The target was a VRR-NUC domain-containing protein from Dyadobacter, or possibly one domain of it. Its site comprised a strand from threonine to histidine, a neighbouring strand, and hydrophobic and charged side chains on the surrounding helices and loops. The binder was a nanobody of 124 residues, numbered sequentially rather than by an antibody scheme. Every structure and binding effect described here was computed, not measured.

Target sequence: MRRAAKADDNQPVIVKSFRQLGWTVAHTHMIGRGFPDIIASKHLPSGYRFTVVIEIKDGEKAKSAQALTPDEVVWKDAWQGEYKIINSIEAVAEYHNWVVREFG

Starting nanobody: QVQLQESGGGLVQAGGSLRLSCAASGRIRRIYAAGWFRQAPGKEREFVAAVIFIIDSTYYADSVKGRFTISRDNAKNTVFLQMNSLKPEDTAVYYCAGYIEPEDSEDGEDTLYWGKGTQVTVSS

Structure prediction before any mutation:
Amino acid sequence: MRRAAKADDNQPVIVKSFRQLGWTVAHTHMIGRGFPDIIASKHLPSGYRFTVVIEIKDGEKAKSAQALTPDEVVWKDAWQGEYKIINSIEAVAEYHNWVVREFG
Amino acid sequence: QVQLQESGGGLVQAGGSLRLSCAASGRIRRIYAAGWFRQAPGKEREFVAAVIFIIDSTYYADSVKGRFTISRDNAKNTVFLQMNSLKPEDTAVYYCAGYIEPEDSEDGEDTLYWGKGTQVTVSS
Repeated sequence: MRRAAKADDNQPVIVKSFRQLGWTVAHTHMIGRGFPDIIASKHLPSGYRFTVVIEIKDGEKAKSAQALTPDEVVWKDAWQGEYKIINSIEAVAEYHNWVVREFG
Repeated sequence: QVQLQESGGGLVQAGGSLRLSCAASGRIRRIYAAGWFRQAPGKEREFVAAVIFIIDSTYYADSVKGRFTISRDNAKNTVFLQMNSLKPEDTAVYYCAGYIEPEDSEDGEDTLYWGKGTQVTVSS
């Protein structure tokens, strides 16, 4: 079970931002054991279907509070697909633009 | 109102099989992910299996991998858990859960829904 600490929970805002840019997003944090917070997918103009697992952190917190937990590190190191840490709505926009430019 | 209803639980001997079903009812725009969790007496609820609809991928807890299979019927908004080679330690109340977007919610607003649970008892 993920700890529901008093730390700022920006996951709904991040998810909404992705969806507003046309991404389909599924919540995945319920799986636990270091599994990322969400999976996002977008059908690009090129026809390519881009999929990424995303860990959400709060960019307004100290760097130590944004670090991956040990379980998250293990999961990330085993993952062979696209992986991204997103910590703000500005990061969502930047990442979206990068994906569209690089793969679109 | 969106609701999840489990069925298929019961009493079975060790080594046997059961198939659990979880039907989602109500006015549903989209299901993003669904899964199974279980809780034995005196223990915390634990993850069993999930299917992530948008990428058609499945995930399993190590304790059930190779013995349990999650599947779905999108036309009926139903998720299944086929449980084979059952052991006494699989005895628990099994809960269905899903991230579901109701038709009457804001676009893209999904919520985690839980079923009421179904008892699975594996005798030695």

The first mutant, I52->V, shortened a CDR2 side chain that lay against the target's T28. Predicted binding deteriorated. No reliable pose emerged, and the missing methyl group may have mattered for reaching T28 in this design.

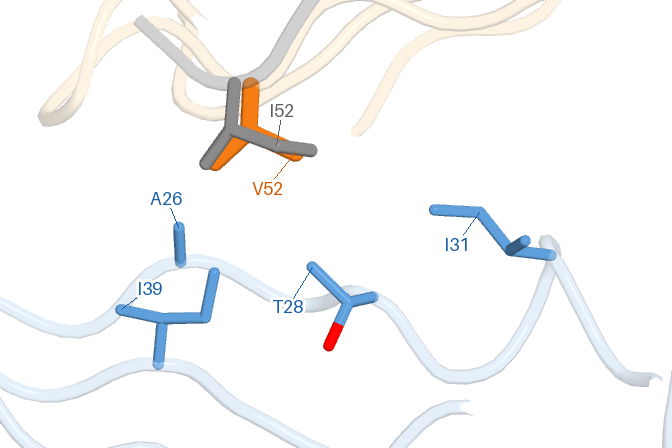
I52->V near the target's A26, T28, I31 and I39, with the old side chain gray, the new one orange and target residues blue. Here and below, any dashes link polar atoms that lie close in one sampled model; the text goes by what most predictions agree on, which may be fewer bonds.

The swap A34->K replaced a CDR1 alanine that grazed the target's M30. It appeared to impair modelled binding. The complex was left uncertain, perhaps because a long, charged lysine fitted poorly in an alanine's space.

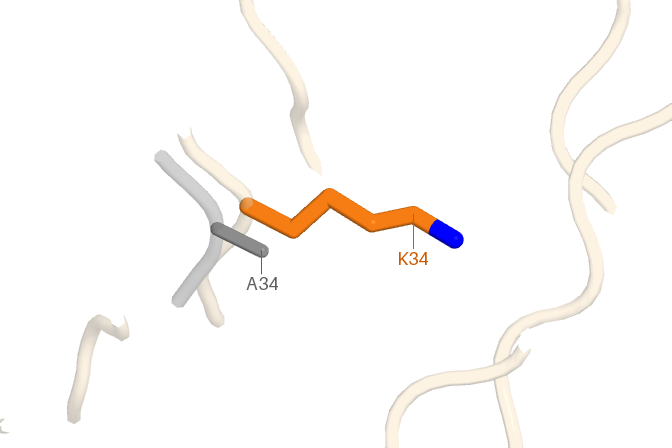
A34->K, with no target residue close enough to be drawn.

In CDR3, L112->N changed another residue at the fringe of the target's M30. This mutant was predicted to bind far more weakly than the starting design. It had no dependable pose, and so faint a contact hardly explained the loss, although leucine may have supported the loop itself.

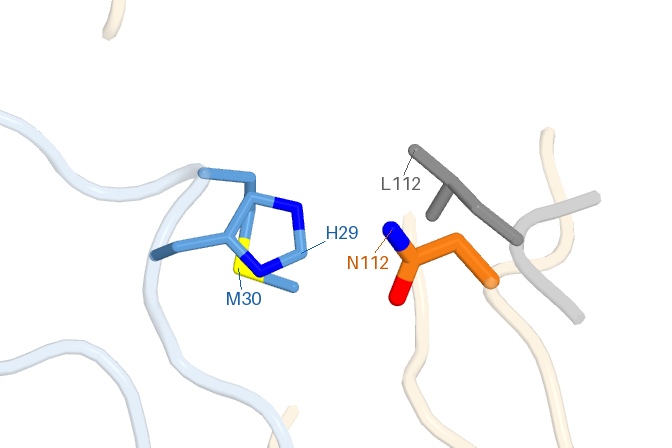
L112->N beside the target's H29 and M30.

D110->Y removed the CDR3 aspartate that formed a salt bridge with the target's R19. Of the two designs, the starting one was by far the better predicted binder. The mutant could not be placed with confidence, plausibly because a bulky, neutral ring could not replace the charge pairing.

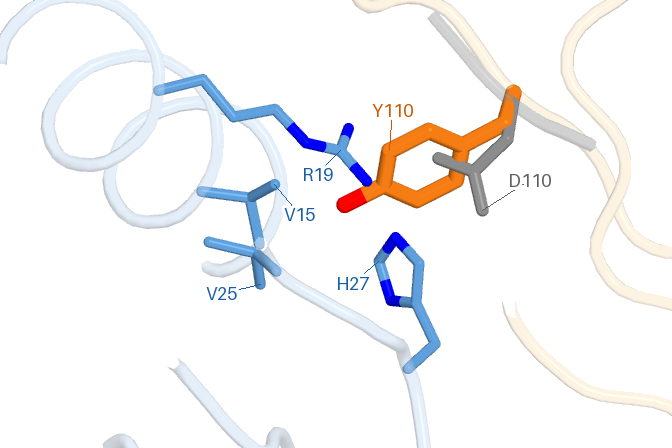
D110->Y laid onto the earlier pose, with the target's V15, R19, V25 and H27.

R30->S shortened a CDR1 arginine that only brushed the target's T24. The prediction was a probable impairment. No clear binding geometry resulted, and the marginal original contact offered little explanation.

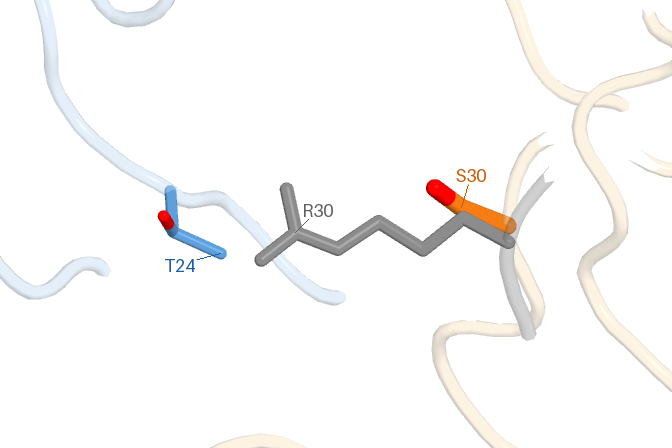
R30->S next to the target's T24.

E109->G deleted a CDR3 side chain lying loosely near the target's K16 and R19. Its computed effect on binding was a large reduction. The pose was unresolved; glycine may have loosened the loop while removing a negative charge that complemented those basic residues.

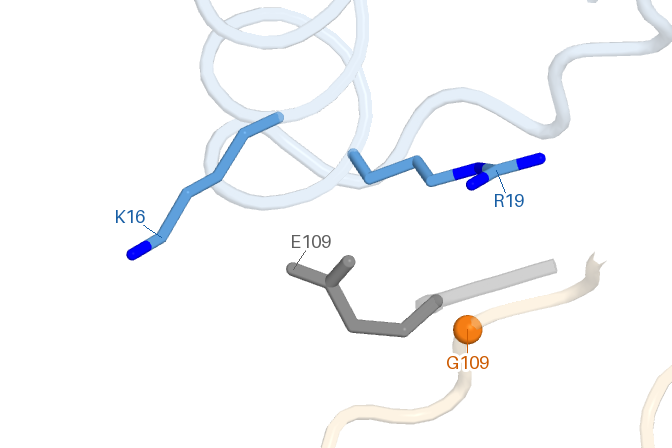
E109->G near the target's K16 and R19.

Y59->F took the hydroxyl from a CDR2 ring resting on the target's I31 and F35. Predicted binding improved, and this mutant became the best design so far. The ring kept F35 and exchanged I31 for I39, suggesting that a wholly nonpolar side chain suited this hydrophobic patch.

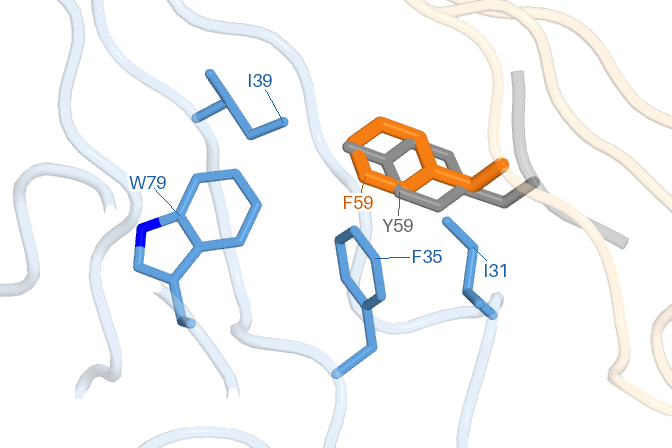
Y59->F among the target's I31, F35, I39 and W79.

On that background, I54->M altered the CDR2 residue covering the target's T24, V25 and A26. The model indicated impaired binding. Methionine covered the same residues, but the nanobody shifted. Its Y32 moved from the target's A26 to H27, its F47 and A50 gained the target's M30, and its I52 and I55 lost the target's I39. A flexible chain may have located the strand less firmly.

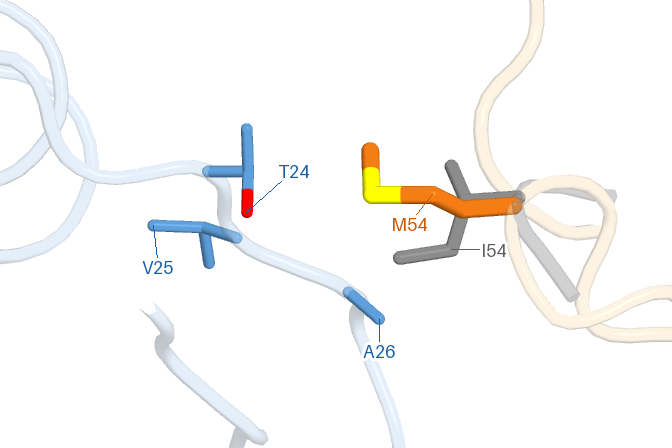
I54->M at the target's T24, V25 and A26, with the old binder laid onto the new pose.

The next mutant combined Y32->M, F59->Y and D110->E. The original residues had touched, respectively, the target's R19 and A26, its F35 and I39, and R19 through the salt bridge. Binding was predicted to be far weaker than in the best design so far, and no trustworthy complex was obtained. Restoring the less favorable tyrosine probably contributed, but the swaps could not be separated.

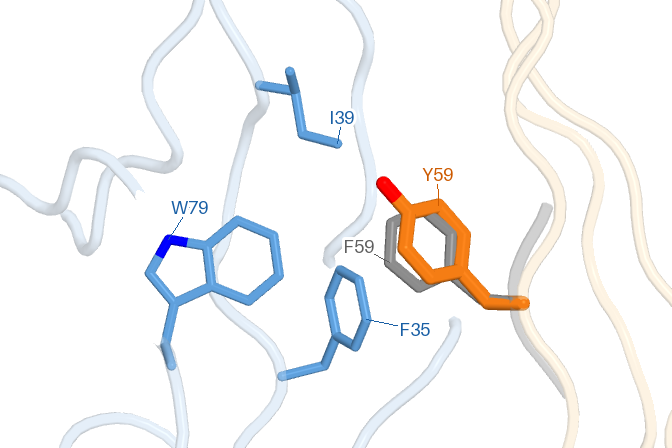
F59->Y with the target's F35, I39 and W79.

R30->N, Y32->F and I55->K were also made together. The arginine had skimmed the target's T24, the tyrosine had lain on R19 and A26, and the isoleucine on I39 and T51. The prediction strongly favored the best design so far over this mutant, whose placement remained uncertain. A charge beside the target's I39 could have been costly, though no single swap could be blamed.

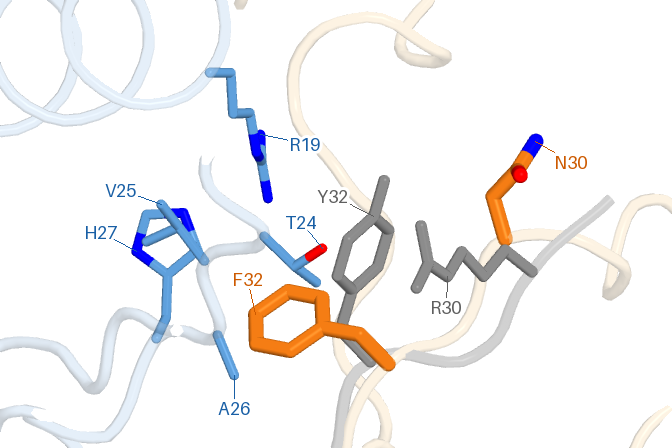
Y32->F and R30->N laid onto the earlier pose, with the target's R19 and T24 to H27.

Y99->N replaced a CDR3 ring that bridged the target's H27 and M30. The modelled result was a probable impairment. In a shifted pose, asparagine touched H27 and hydrogen-bonded to its backbone, while the binder's Y32 gained the target's T24. Position 99 no longer reached M30, however, and the new bond apparently did not repay that lost hydrophobic packing.

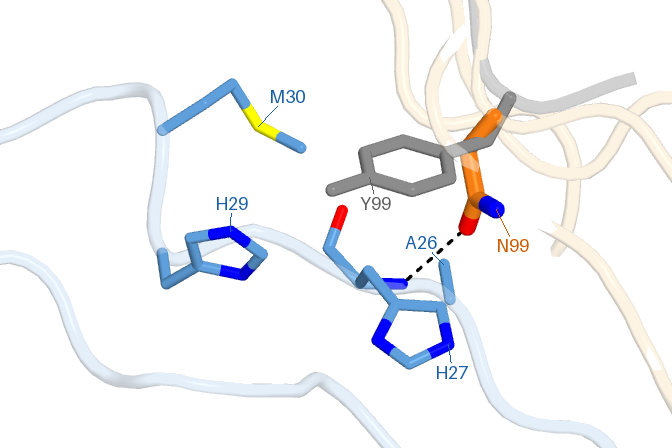
Y99->N near the target's A26, H27, H29 and M30.

I54->F put a ring where isoleucine had covered the target's T24, V25 and A26. The computed effect was a large improvement, making this the best design so far. Phenylalanine retained those contacts and extended to the target's S41, probably because a broad, rigid ring covered the strands more fully. The binder's Y32 also gained the target's T24, its F59 regained I31, and its I52 moved from the target's T28 to A26.

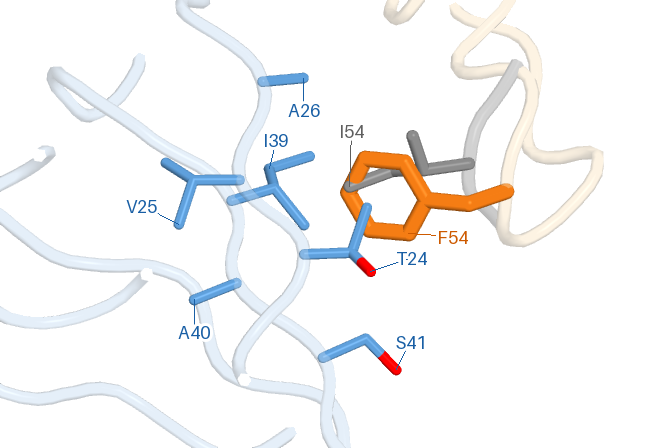
I54->F against the target's T24 to A26 and I39 to S41.

I52->V, F54->L and F59->S then reduced three CDR2 side chains at once. These had contacted the target's A26, its T24 to A26 and S41, and its I31, F35 and I39, respectively. Predicted binding deteriorated sharply. No credible pose remained, as might be expected after losing both rings, although the individual costs were unknown.

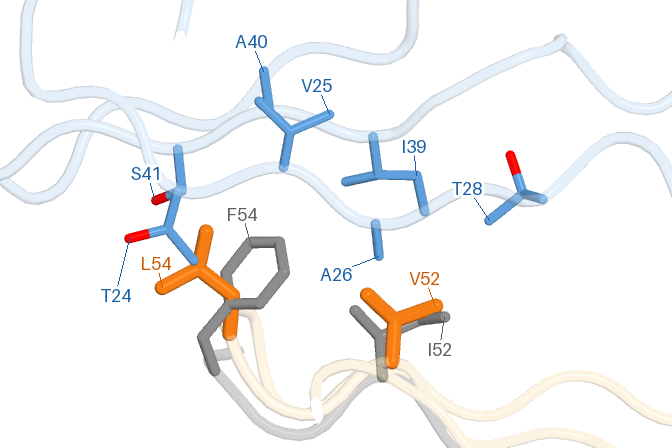
F54->L and I52->V laid onto the earlier pose, with target residues including T24, A26, T28 and S41.

Another mutant joined A33->I, I52->V and E106->D. The CDR1 alanine had just reached the target's A26, the isoleucine had rested on it, and the CDR3 glutamate had made no lasting contact. Together the swaps appeared to enhance modelled binding, and all three were carried forward. I33 now packed against the target's A26 and M30, while V52 only grazed A26 and I39. D106 still made no steady contact, and the binder's F59 lost the target's I31. The larger residue at 33 may have compensated for a valine that had been unfavorable alone in the starting design, but no mutant isolated its contribution.

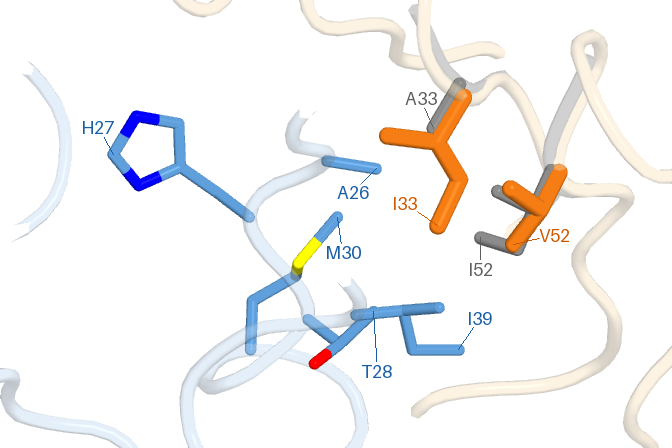
A33->I and I52->V near the target's A26, H27, T28, M30 and I39.

G108->Q added a side chain to a CDR3 residue whose backbone hydrogen-bonded to the target's R19. Predicted binding was about as strong as in the best design so far, which was retained. Glutamine preserved the bond and also lay against R19, suggesting that the backbone mattered more than the added contact.

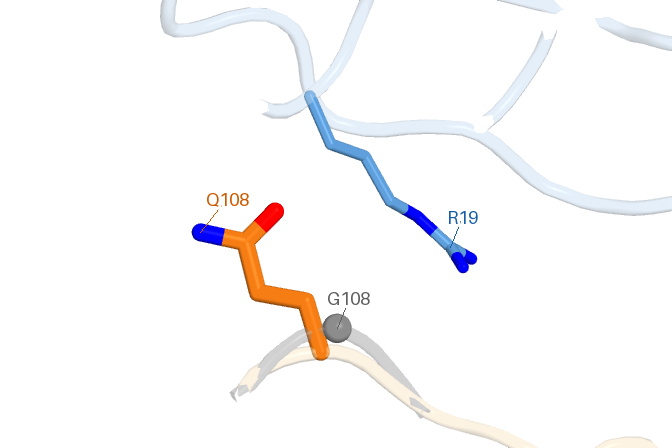
G108->Q beside the target's R19.

F54->I reverted the ring that spanned the target's T24, V25, A26 and S41. Of the two designs, the one with phenylalanine was the better predicted binder. Isoleucine lost S41, and the binder's Y32 lost the target's T24. The binder's I33 moved from the target's A26 to T28, and its I55 regained I39. The reversal supported the inference that the ring's greater reach was useful.

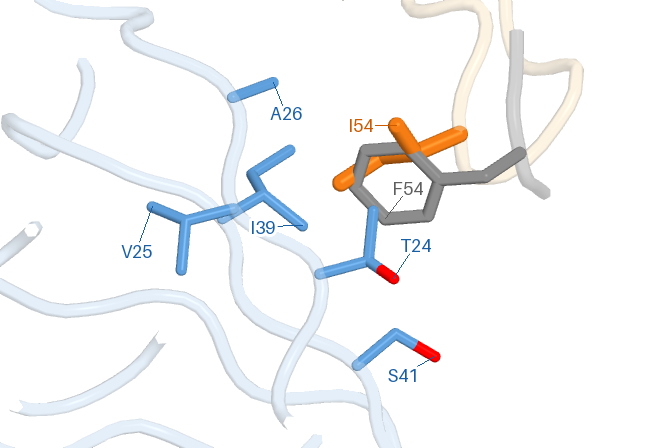
F54->I with the target's T24, V25, A26, I39 and S41.

The best design overall thus carried A33->I, I52->V, I54->F, Y59->F and E106->D. It was predicted to bind far better than the starting nanobody, with a confidently modelled interface.

Final nanobody: QVQLQESGGGLVQAGGSLRLSCAASGRIRRIYIAGWFRQAPGKEREFVAAVVFFIDSTFYADSVKGRFTISRDNAKNTVFLQMNSLKPEDTAVYYCAGYIEPEDSDDGEDTLYWGKGTQVTVSS

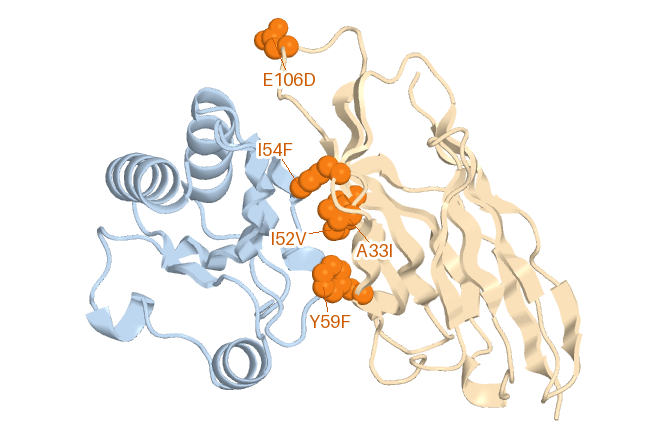
The final complex, with the target pale blue, the binder pale orange and side chains differing from the start as orange spheres.

For this target, the predictions favored aromatic and hydrophobic cover beside an acidic anchor. Phenylalanine was preferred at binder position 54, over the target's T24 to A26 and S41, and at 59, against its F35, I39 and W79. The target's M30 was enclosed by the binder's I33, F37 and Y99, with Y99 also covering H27, while the binder's F47 met the target's I31. The target's R19 was held by the binder's Y32, the backbone at 108 and the D110 salt bridge, with E109 nearby.

The predictions disfavored replacing those two acidic residues with tyrosine at 110 or glycine at 109, using methionine or isoleucine at 54, restoring the hydroxyl at 59, or placing a small polar residue at 99. Valine at 52 fared well only in combination with other swaps. Even lightly contacting positions were sensitive, since serine at 30, lysine at 34 and asparagine at 112 all weakened predicted binding.